User: The target is bis(5'-nucleosyl)-tetraphosphatase [asymmetrical] from the TACK group, possibly just one domain of it, and the binder is a 73-residue minibinder.

Target sequence: MGRIIEKSAGAIVFYMDSVDKREYLLLHYPSGHWDFPKGNIEFGEDPLQTAYREVMEETGLSRDVLILIQGFEKTIKYYFMSHGNIVYKTVIFYLMRSLSKDVKLSWEHKGYRWLSFPEAYNLATFKTAKNLLRDAEQYIRKLIKDGLLKP

Starting design: YDPEALDFLDRQQFDAQPATPEQKKKFEKELAKLVKKVLGMTGKQVRKNKKKLLKQFKKLAEKYNLDFEYNPQ

Predicted structure:
């Protein structure tokens, strides 16, 4: 009984009205956990293509409302179990600003929320997602401080 | 397999990976043994032994310097 290997990509998606007000998008997965949009890399895709596709499929946020935040790319690795199988998963996360909060959730997800950093940090189920939120918040704050990201 | 046994396993996450390929193979073998043990249980057995089982998975993660997480709901 060998392990299954999965490679996925996704994005931390945020909305920003002002320098002091950011909201992060979390999805409520069928298994009960709260996490970012992500999914398996398909044959012929690079990870960024996967991230855009998965955000669109899961949330309805299309590429024309998404702005890739340059210089942010985080890889997480973990084991989990699915249907009695051990899965080793690698996920590459990008950071994207959305110009829209108009989510059209796929039927497979139980819900979604736009949340301030403290609220998103508390709601995110796993430490890996909490750590990504912290990294994203710190990176965004640096860009704002350096004049590289504006409302 | 019992749906509760599957659900109990499905709520677990082990962050990162062991430091070396040799340790990774050992971790995966040990994890497989614990997973197989749980898959052989009824839902009643899982509920009765939940704390003990979680301690065993957590201890396995600690042995290989991984973080163990469990989604209670």
């Amino acid at each position: 009984m060998g392990r299954i290997i999965e490679k996925s990509a996704g994005a931390i998606v945020f909305y920003m009205d002002s320098v002091d007000k950011r909201e992060y998008l979390l999805l409520h997965y069928p298994s009960g956990h709260w996490d970012f949009p992500k999914g398996n890399i398909e044959f012929g895709e690079d990870p960024l293509q996967t991230a855009y596709r998965e955000v669109m499929e899961e949330t309805g946020l299309s590429r024309d409302v998404l702005i890739l935040i340059q210089g942010f790319e985080k890889t997480i690795k973990y084991y989990f179990m699915s249907h009695g199988n051990i899965v080793y998963k690698t996920v590459i996360f990008y950071l994207m600003r959305s110009l829209s909060k108009d989510v059209k959730l796929s039927w497979e997800h139980k819900g979604y929320r736009w949340l301030s950093f403290p609220e998103a940090y508390n709601l995110a189920t796993f430490k890996t997602a909490k750590n990504l939120l912290r990294d994203a918040e710190q990176y965004i704050r640096k860009l704002i401080k350096d004049g590289l990201l504006k409302p | 397999y019992d749906p509760e046994a599957l659900d109990f396993l499905d709520r677990q996450q082990f962050d990162a990976q062991p430091a070396t390929p040799e340790q990774k193979k050992k971790f995966e073998k040990e994890l497989a043994k614990l997973v197989k043990k749980v898959l052989g249980m009824t839902g009643k057995q899982v509920r009765k032994n939940k704390k003990k089982l979680l301690k065993q998975f957590k201890k396995l993660a600690e042995k290989y310097n991984l973080d163990f997480e469990y989604n209670p709901q």

How does this design sit on the target?

Expert: All structures and binding effects here are inferred by computation, not observed. The binder's Phe14 and Ala16 form backbone hydrogen bonds with the target's strand residues Tyr79 and Lys77. Binder helix 1 rests against target Met81 and His83, while helix 2 covers target Arg3, Tyr79, Met81, Ile86 and Tyr88. Binder Gln13, Asp15, Glu69 and Asn71 meet the target's stretch from Thr125 to Thr128.

User: As a first step, does Asp67→Tyr in the binder weaken or strengthen the association?

Expert: It is predicted to do neither, so the starting design stays. In binder strand 2, Asp67 only grazes target Lys127, whereas the tyrosine lies against it. Binder Ala16 loses its backbone hydrogen bond to target Lys77, which may offset the gain.

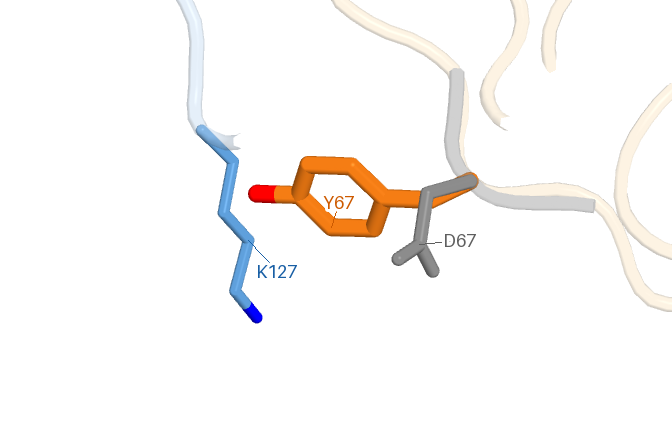
Asp67→Tyr beside target Lys127, with the old side chain gray, the new one orange and the target blue. In every panel, a dashed line is a polar contact in that particular model; some don't hold up in repeat predictions, and the text doesn't count them.

User: How would you characterise binding with Gln13→Glu and Gln73→His?

Expert: Predicted binding is impaired, and both are dropped. In binder strand 1, Glu13 still touches target Tyr78 and Phe126 but lacks the glutamine's hydrogen bond to Thr128. Binder loop residue 73 skims target Gly32 either way. Position 13 is the likelier cause, though it is not isolated.

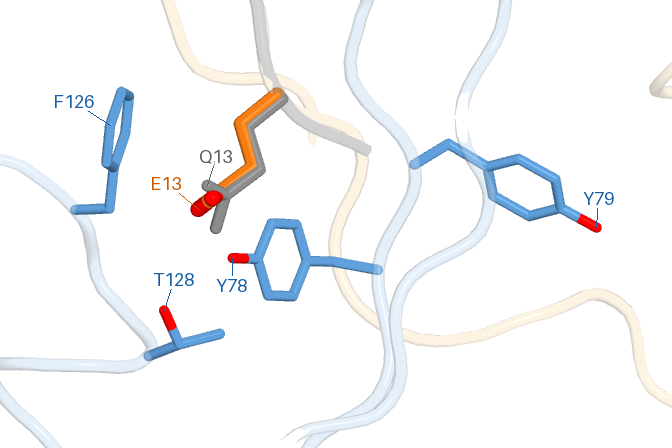
Gln13→Glu with target Tyr78, Tyr79, Phe126 and Thr128.

User: Is binding enhanced by Leu6→Phe with Glu28→Asp?

Expert: No, it is predicted to be greatly diminished, so neither stays. In binder helix 1, Phe6 keeps target His83 and adds Gly84, which binder Leu39 loses. In helix 2, Asp28 retains the salt bridge to target Arg3 and hydrogen bond to Tyr79, but no longer nestles against either. The bulkier ring, the shorter acid or both could be responsible.

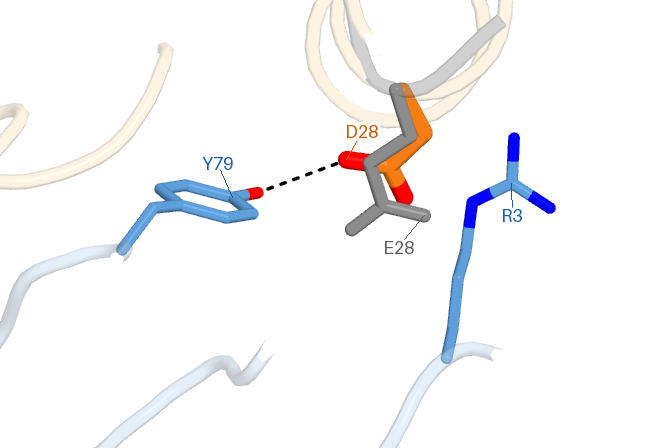
Glu28→Asp with target Arg3 and Tyr79.

User: Do Glu28→Asn and Glu69→Lys weaken or strengthen the association?

Expert: They weaken it greatly in the prediction and are set aside. Binder Asn28 keeps target Tyr79 but, being neutral, forfeits the Arg3 salt bridge. In binder strand 2, Lys69 keeps target Phe126 but loses the glutamate's contact with Lys127, including a hydrogen bond to its backbone. Removing acids beside positively charged target residues plausibly explains the drop.

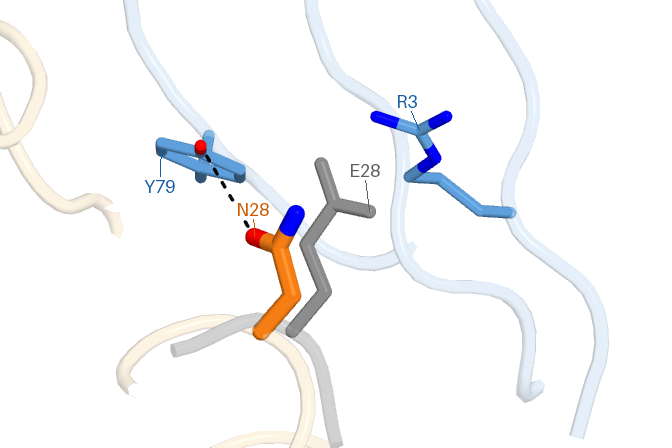
Glu28→Asn with target Arg3 and Tyr79.

User: What is the binding outcome of Gln12→Glu with Gln13→Glu?

Expert: Modelled binding is impaired, and the pair is discarded. Binder residue 12, in strand 1, touches target Met81 before and after, while Glu13 again lacks the hydrogen bond to target Thr128. Glutamine can donate such a bond and charged glutamate cannot, which may matter, although Glu12 could contribute too.

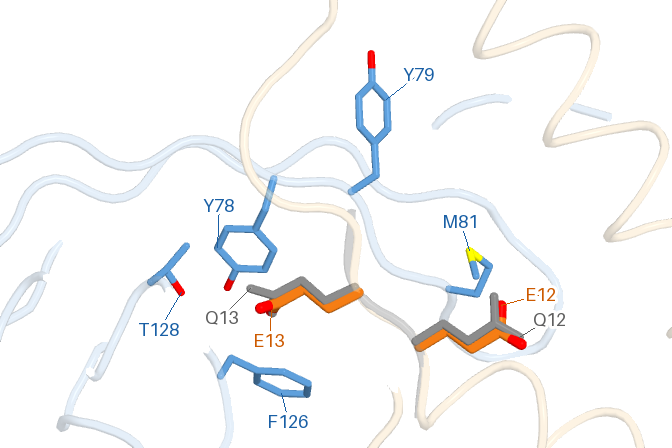
Gln12→Glu and Gln13→Glu with target Tyr78, Tyr79, Met81, Phe126 and Thr128.

User: Does Glu69→Lys alone enhance binding?

Expert: No, predicted binding is diminished, so Glu69 stays. The lysine again keeps target Phe126 and loses Lys127, perhaps through charge repulsion. Binder Gln13 also loses its hydrogen bond to target Thr128, and new bonds from binder Asp10 and Asp15 to the target backbone apparently fail to compensate.

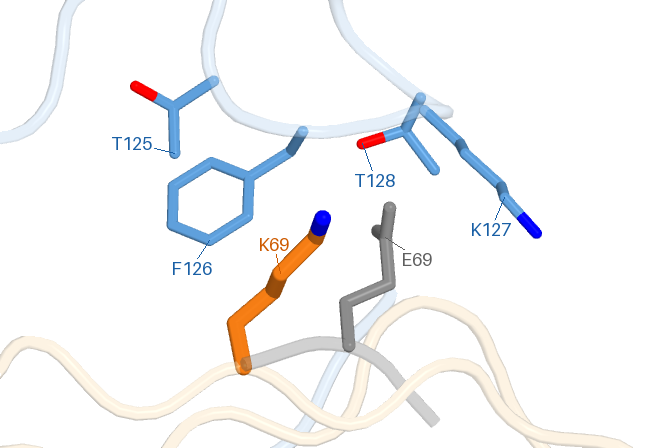
Glu69→Lys with target Thr125, Phe126, Lys127 and Thr128.

User: Is the association weaker or stronger with Arg11→Gln and Glu69→Ile?

Expert: It is computed to be weaker, and neither is kept. Binder residue 11, in helix 1, gives up a faint contact with target Phe126. Binder Ile69 sits against that ring but loses target Lys127 and the hydrogen bond to its backbone. A hydrophobic contact alone may be insufficient here, though the mutations cannot be separated.

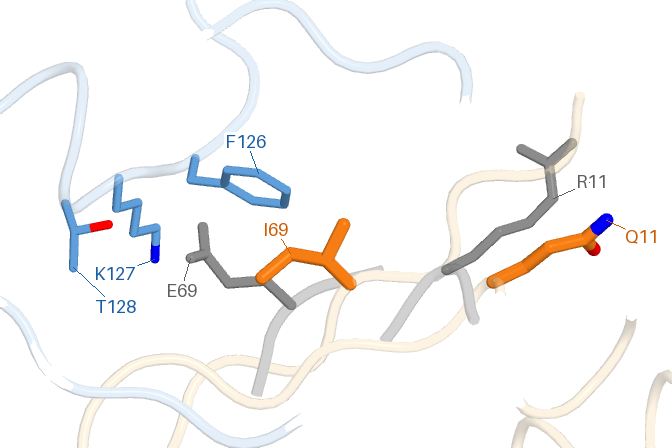
Glu69→Ile and Arg11→Gln with target Phe126, Lys127 and Thr128.

User: Characterise the effect of Asn71→Ser with Gln73→Ala.

Expert: Binding is expected to be impaired, so both are left behind. In the binder's terminal loop, Asn71 lies against target Thr125 and Phe126, whereas serine merely brushes Phe126 and Ser31 to His33. Binder Ala73 loses a light touch on target Gly32, and Gln13 loses its bond to target Thr128. The smaller side chains probably cover this surface less well.

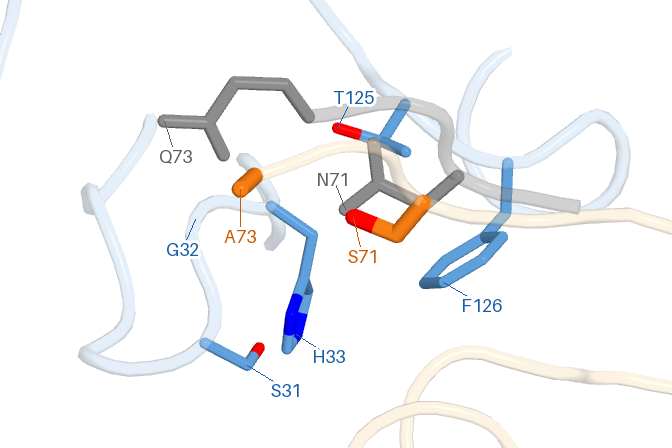
Asn71→Ser and Gln73→Ala with target Ser31, Gly32, His33, Thr125 and Phe126.

User: Do Arg11→Gly and Ala32→Thr enhance binding?

Expert: No, modelled binding is diminished, and neither carries forward. In binder helix 2, Thr32 trades a marginal contact with target Ile86 for a firmer one with Met1. Binder Gly11 has no lasting target contact, and the Gln13 bond to target Thr128 disappears. Glycine may also loosen helix 1, but neither mutation is tested alone.

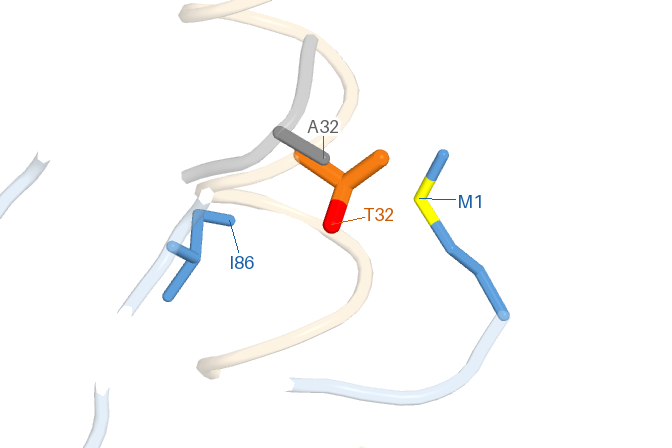
Ala32→Thr with target Met1 and Ile86.

User: Does Glu69→Tyr weaken or strengthen the association?

Expert: Neither, by prediction, so the glutamate remains. Binder Tyr69 keeps target Phe126 and the hydrogen bond to the Lys127 backbone, while hydrogen bonds elsewhere are both gained and lost. Lysine and isoleucine lack that backbone bond, suggesting it matters more than negative charge as such.

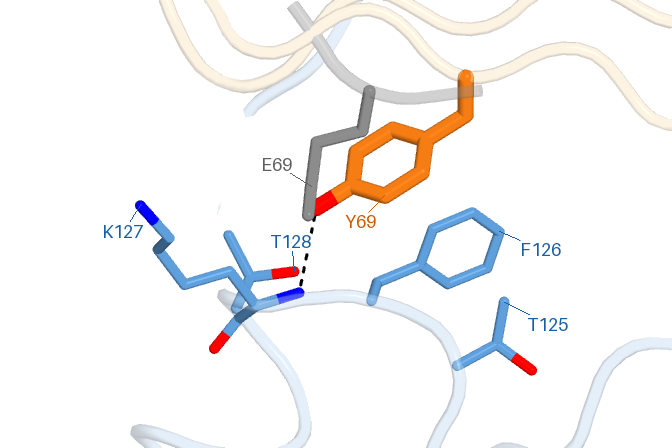
Glu69→Tyr with target Thr125, Phe126, Lys127 and Thr128.

User: How does binding fare with Phe27→Asn?

Expert: It is predicted to be severely impaired, so Phe27 stays. In binder helix 2, the phenylalanine rests against target Tyr79. With asparagine, no reliable bound arrangement emerges, so new contacts cannot be described. A small polar group probably cannot replace the ring at the interface or within the binder's fold.

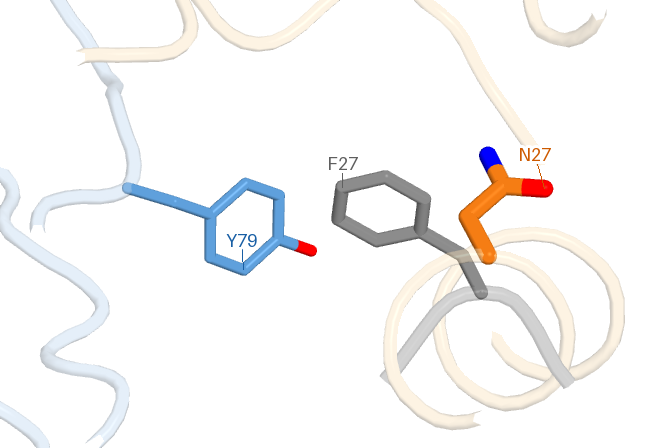
Phe27→Asn with target Tyr79.

User: Is binding enhanced by Leu9→Pro?

Expert: No, computed binding is sharply diminished, and leucine is retained. Both residues touch target Met81, and binder Asp10 and Leu31 even gain contacts, so the contacts do not explain the loss. Proline lacks a backbone hydrogen-bond donor and may distort binder helix 1.

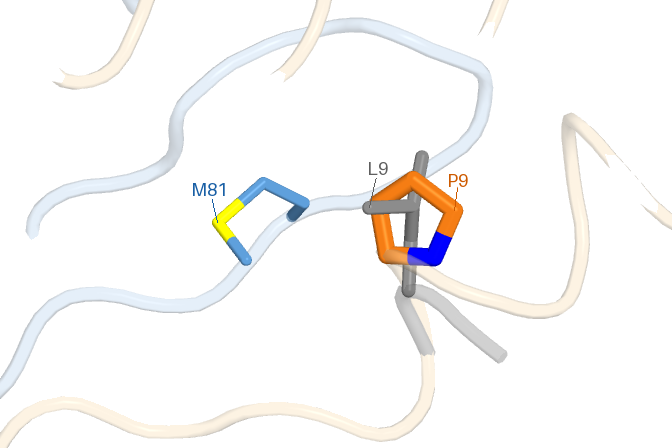
Leu9→Pro with target Met81.

User: Does Glu69→Asp weaken or strengthen the association?

Expert: It strengthens it in the prediction, and this becomes the best design so far. Binder Asp69 preserves the contacts with target Phe126 and Lys127, including the backbone hydrogen bond, and binder Leu31 gains target Met81. The shorter acid may hold the same interactions with less flexibility, though the contacts barely distinguish the two.

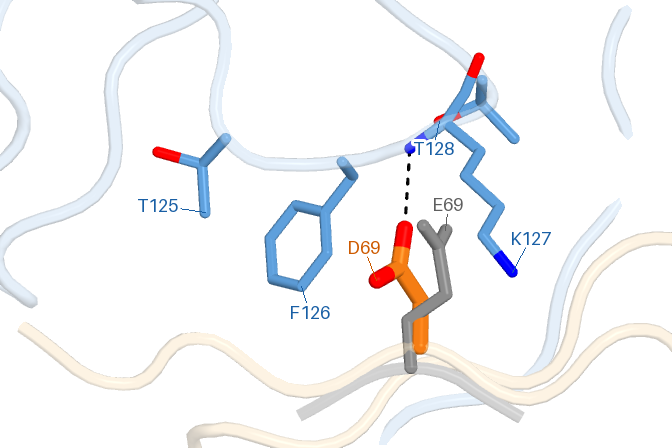
Glu69→Asp with target Thr125, Phe126, Lys127 and Thr128.

User: With Asp69 in place, characterise Glu28→Asp plus Gln73→Lys.

Expert: Predicted binding is impaired relative to the best design so far, so both are dropped. Binder Asp28 keeps the salt bridge to target Arg3 but loses its snug fit there and its hold on Tyr79. Binder residue 73 just shifts from skimming target Gly32 to skimming Ser31. Glutamate's extra reach seems useful, although position 28 never changes alone.

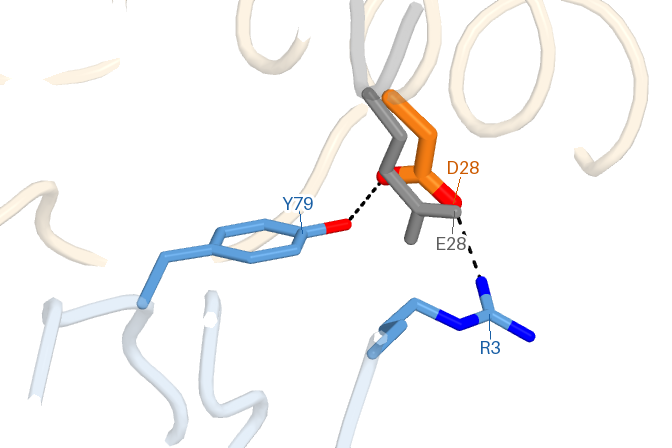
Glu28→Asp with target Arg3 and Tyr79.

User: Does Gly40→Lys enhance binding?

Expert: No, modelled binding is essentially unaltered, and Gly40 stays. Neither residue at this position in binder helix 2 makes a lasting target contact, so the added charge presumably has no partner.

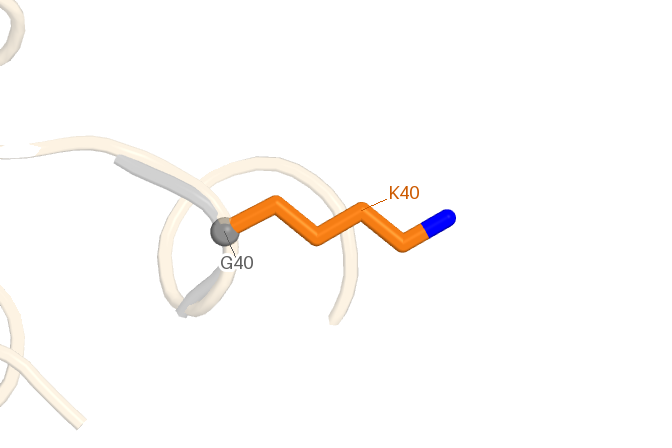
Gly40→Lys, with no target residue near enough to draw.

User: Does Leu9→Met weaken or strengthen the association?

Expert: It is expected to weaken it, so Leu9 remains. Methionine still touches target Met81, and binder Lys24 gains contact with target Tyr88, leaving the decline unexplained by contacts. Leucine's branched, less flexible shape may simply fit better.

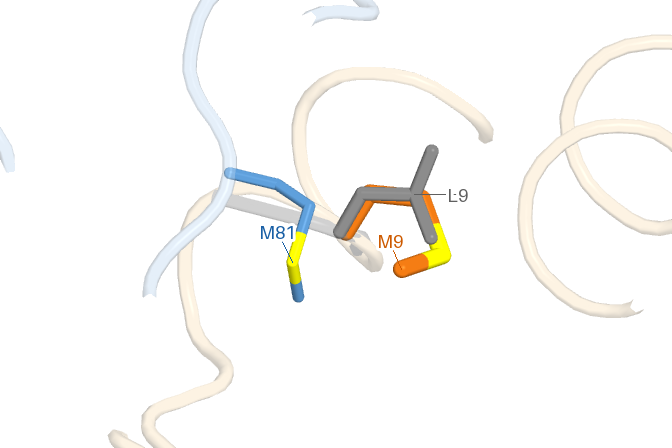
Leu9→Met with target Met81.

User: What is the binding outcome of Pro18→Gly with Pro72→Glu?

Expert: Predicted binding is improved, and both join the best design so far. In the binder's loops, Gly18 gives up proline's slight contact with target Tyr79, and residue 72 has no stable contact either way. Nearby, binder Gln13 settles against target Thr128, Ala16 gains target Tyr79, and Gln17 leaves target Tyr88 to bond with the Thr75 backbone. Binder Lys24 also no longer sits near the like charge of target Arg3. Removing prolines may let the loops adjust, but neither mutation can be credited alone.

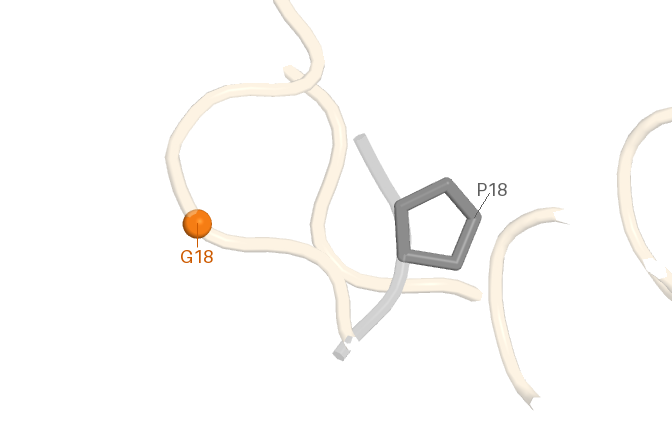
Pro18→Gly, with the old binder laid onto the new pose and no target residue near enough to draw.

User: Which design is best overall, and what does this target want from a binder?

Expert: The best combines Pro18→Gly, Glu69→Asp and Pro72→Glu. Its predicted binding is far better than the starting design's, and its interface is modelled with confidence.

Final design: YDPEALDFLDRQQFDAQGATPEQKKKFEKELAKLVKKVLGMTGKQVRKNKKKLLKQFKKLAEKYNLDFDYNEQ

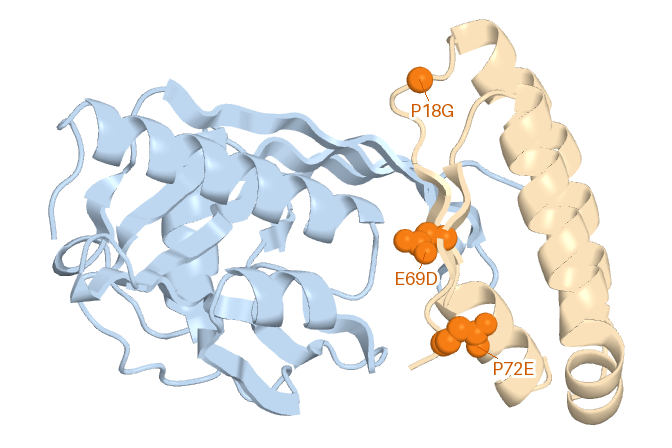
The final complex, with the target pale blue, the binder pale orange and side chains that differ from the start as orange spheres.

The predictions favor a binder whose Phe14 and Ala16 pair through their backbones with target Tyr79 and Lys77, surrounded by hydrophobic side chains. These include an aromatic ring at binder position 27 against target Tyr79, leucine at 9 against target Met81, and Leu31 and Val35 over target Ile86.

At the polar edges, they favor aspartate at binder position 69, bonded to the target's Lys127 backbone. Paired mutations suggest keeping the binder's Glu28 to span target Arg3 and Tyr79, Gln13 for target Thr128, and Asn71 for target Thr125 and Phe126. Glycine at binder position 18 and glutamate at 72 are favored together.

The changes to avoid in the binder are asparagine at 27, proline or methionine at 9, and lysine at 69. Less certainly, the predictions also disfavor isoleucine at 69, a shorter side chain at 28 and an acid at 13.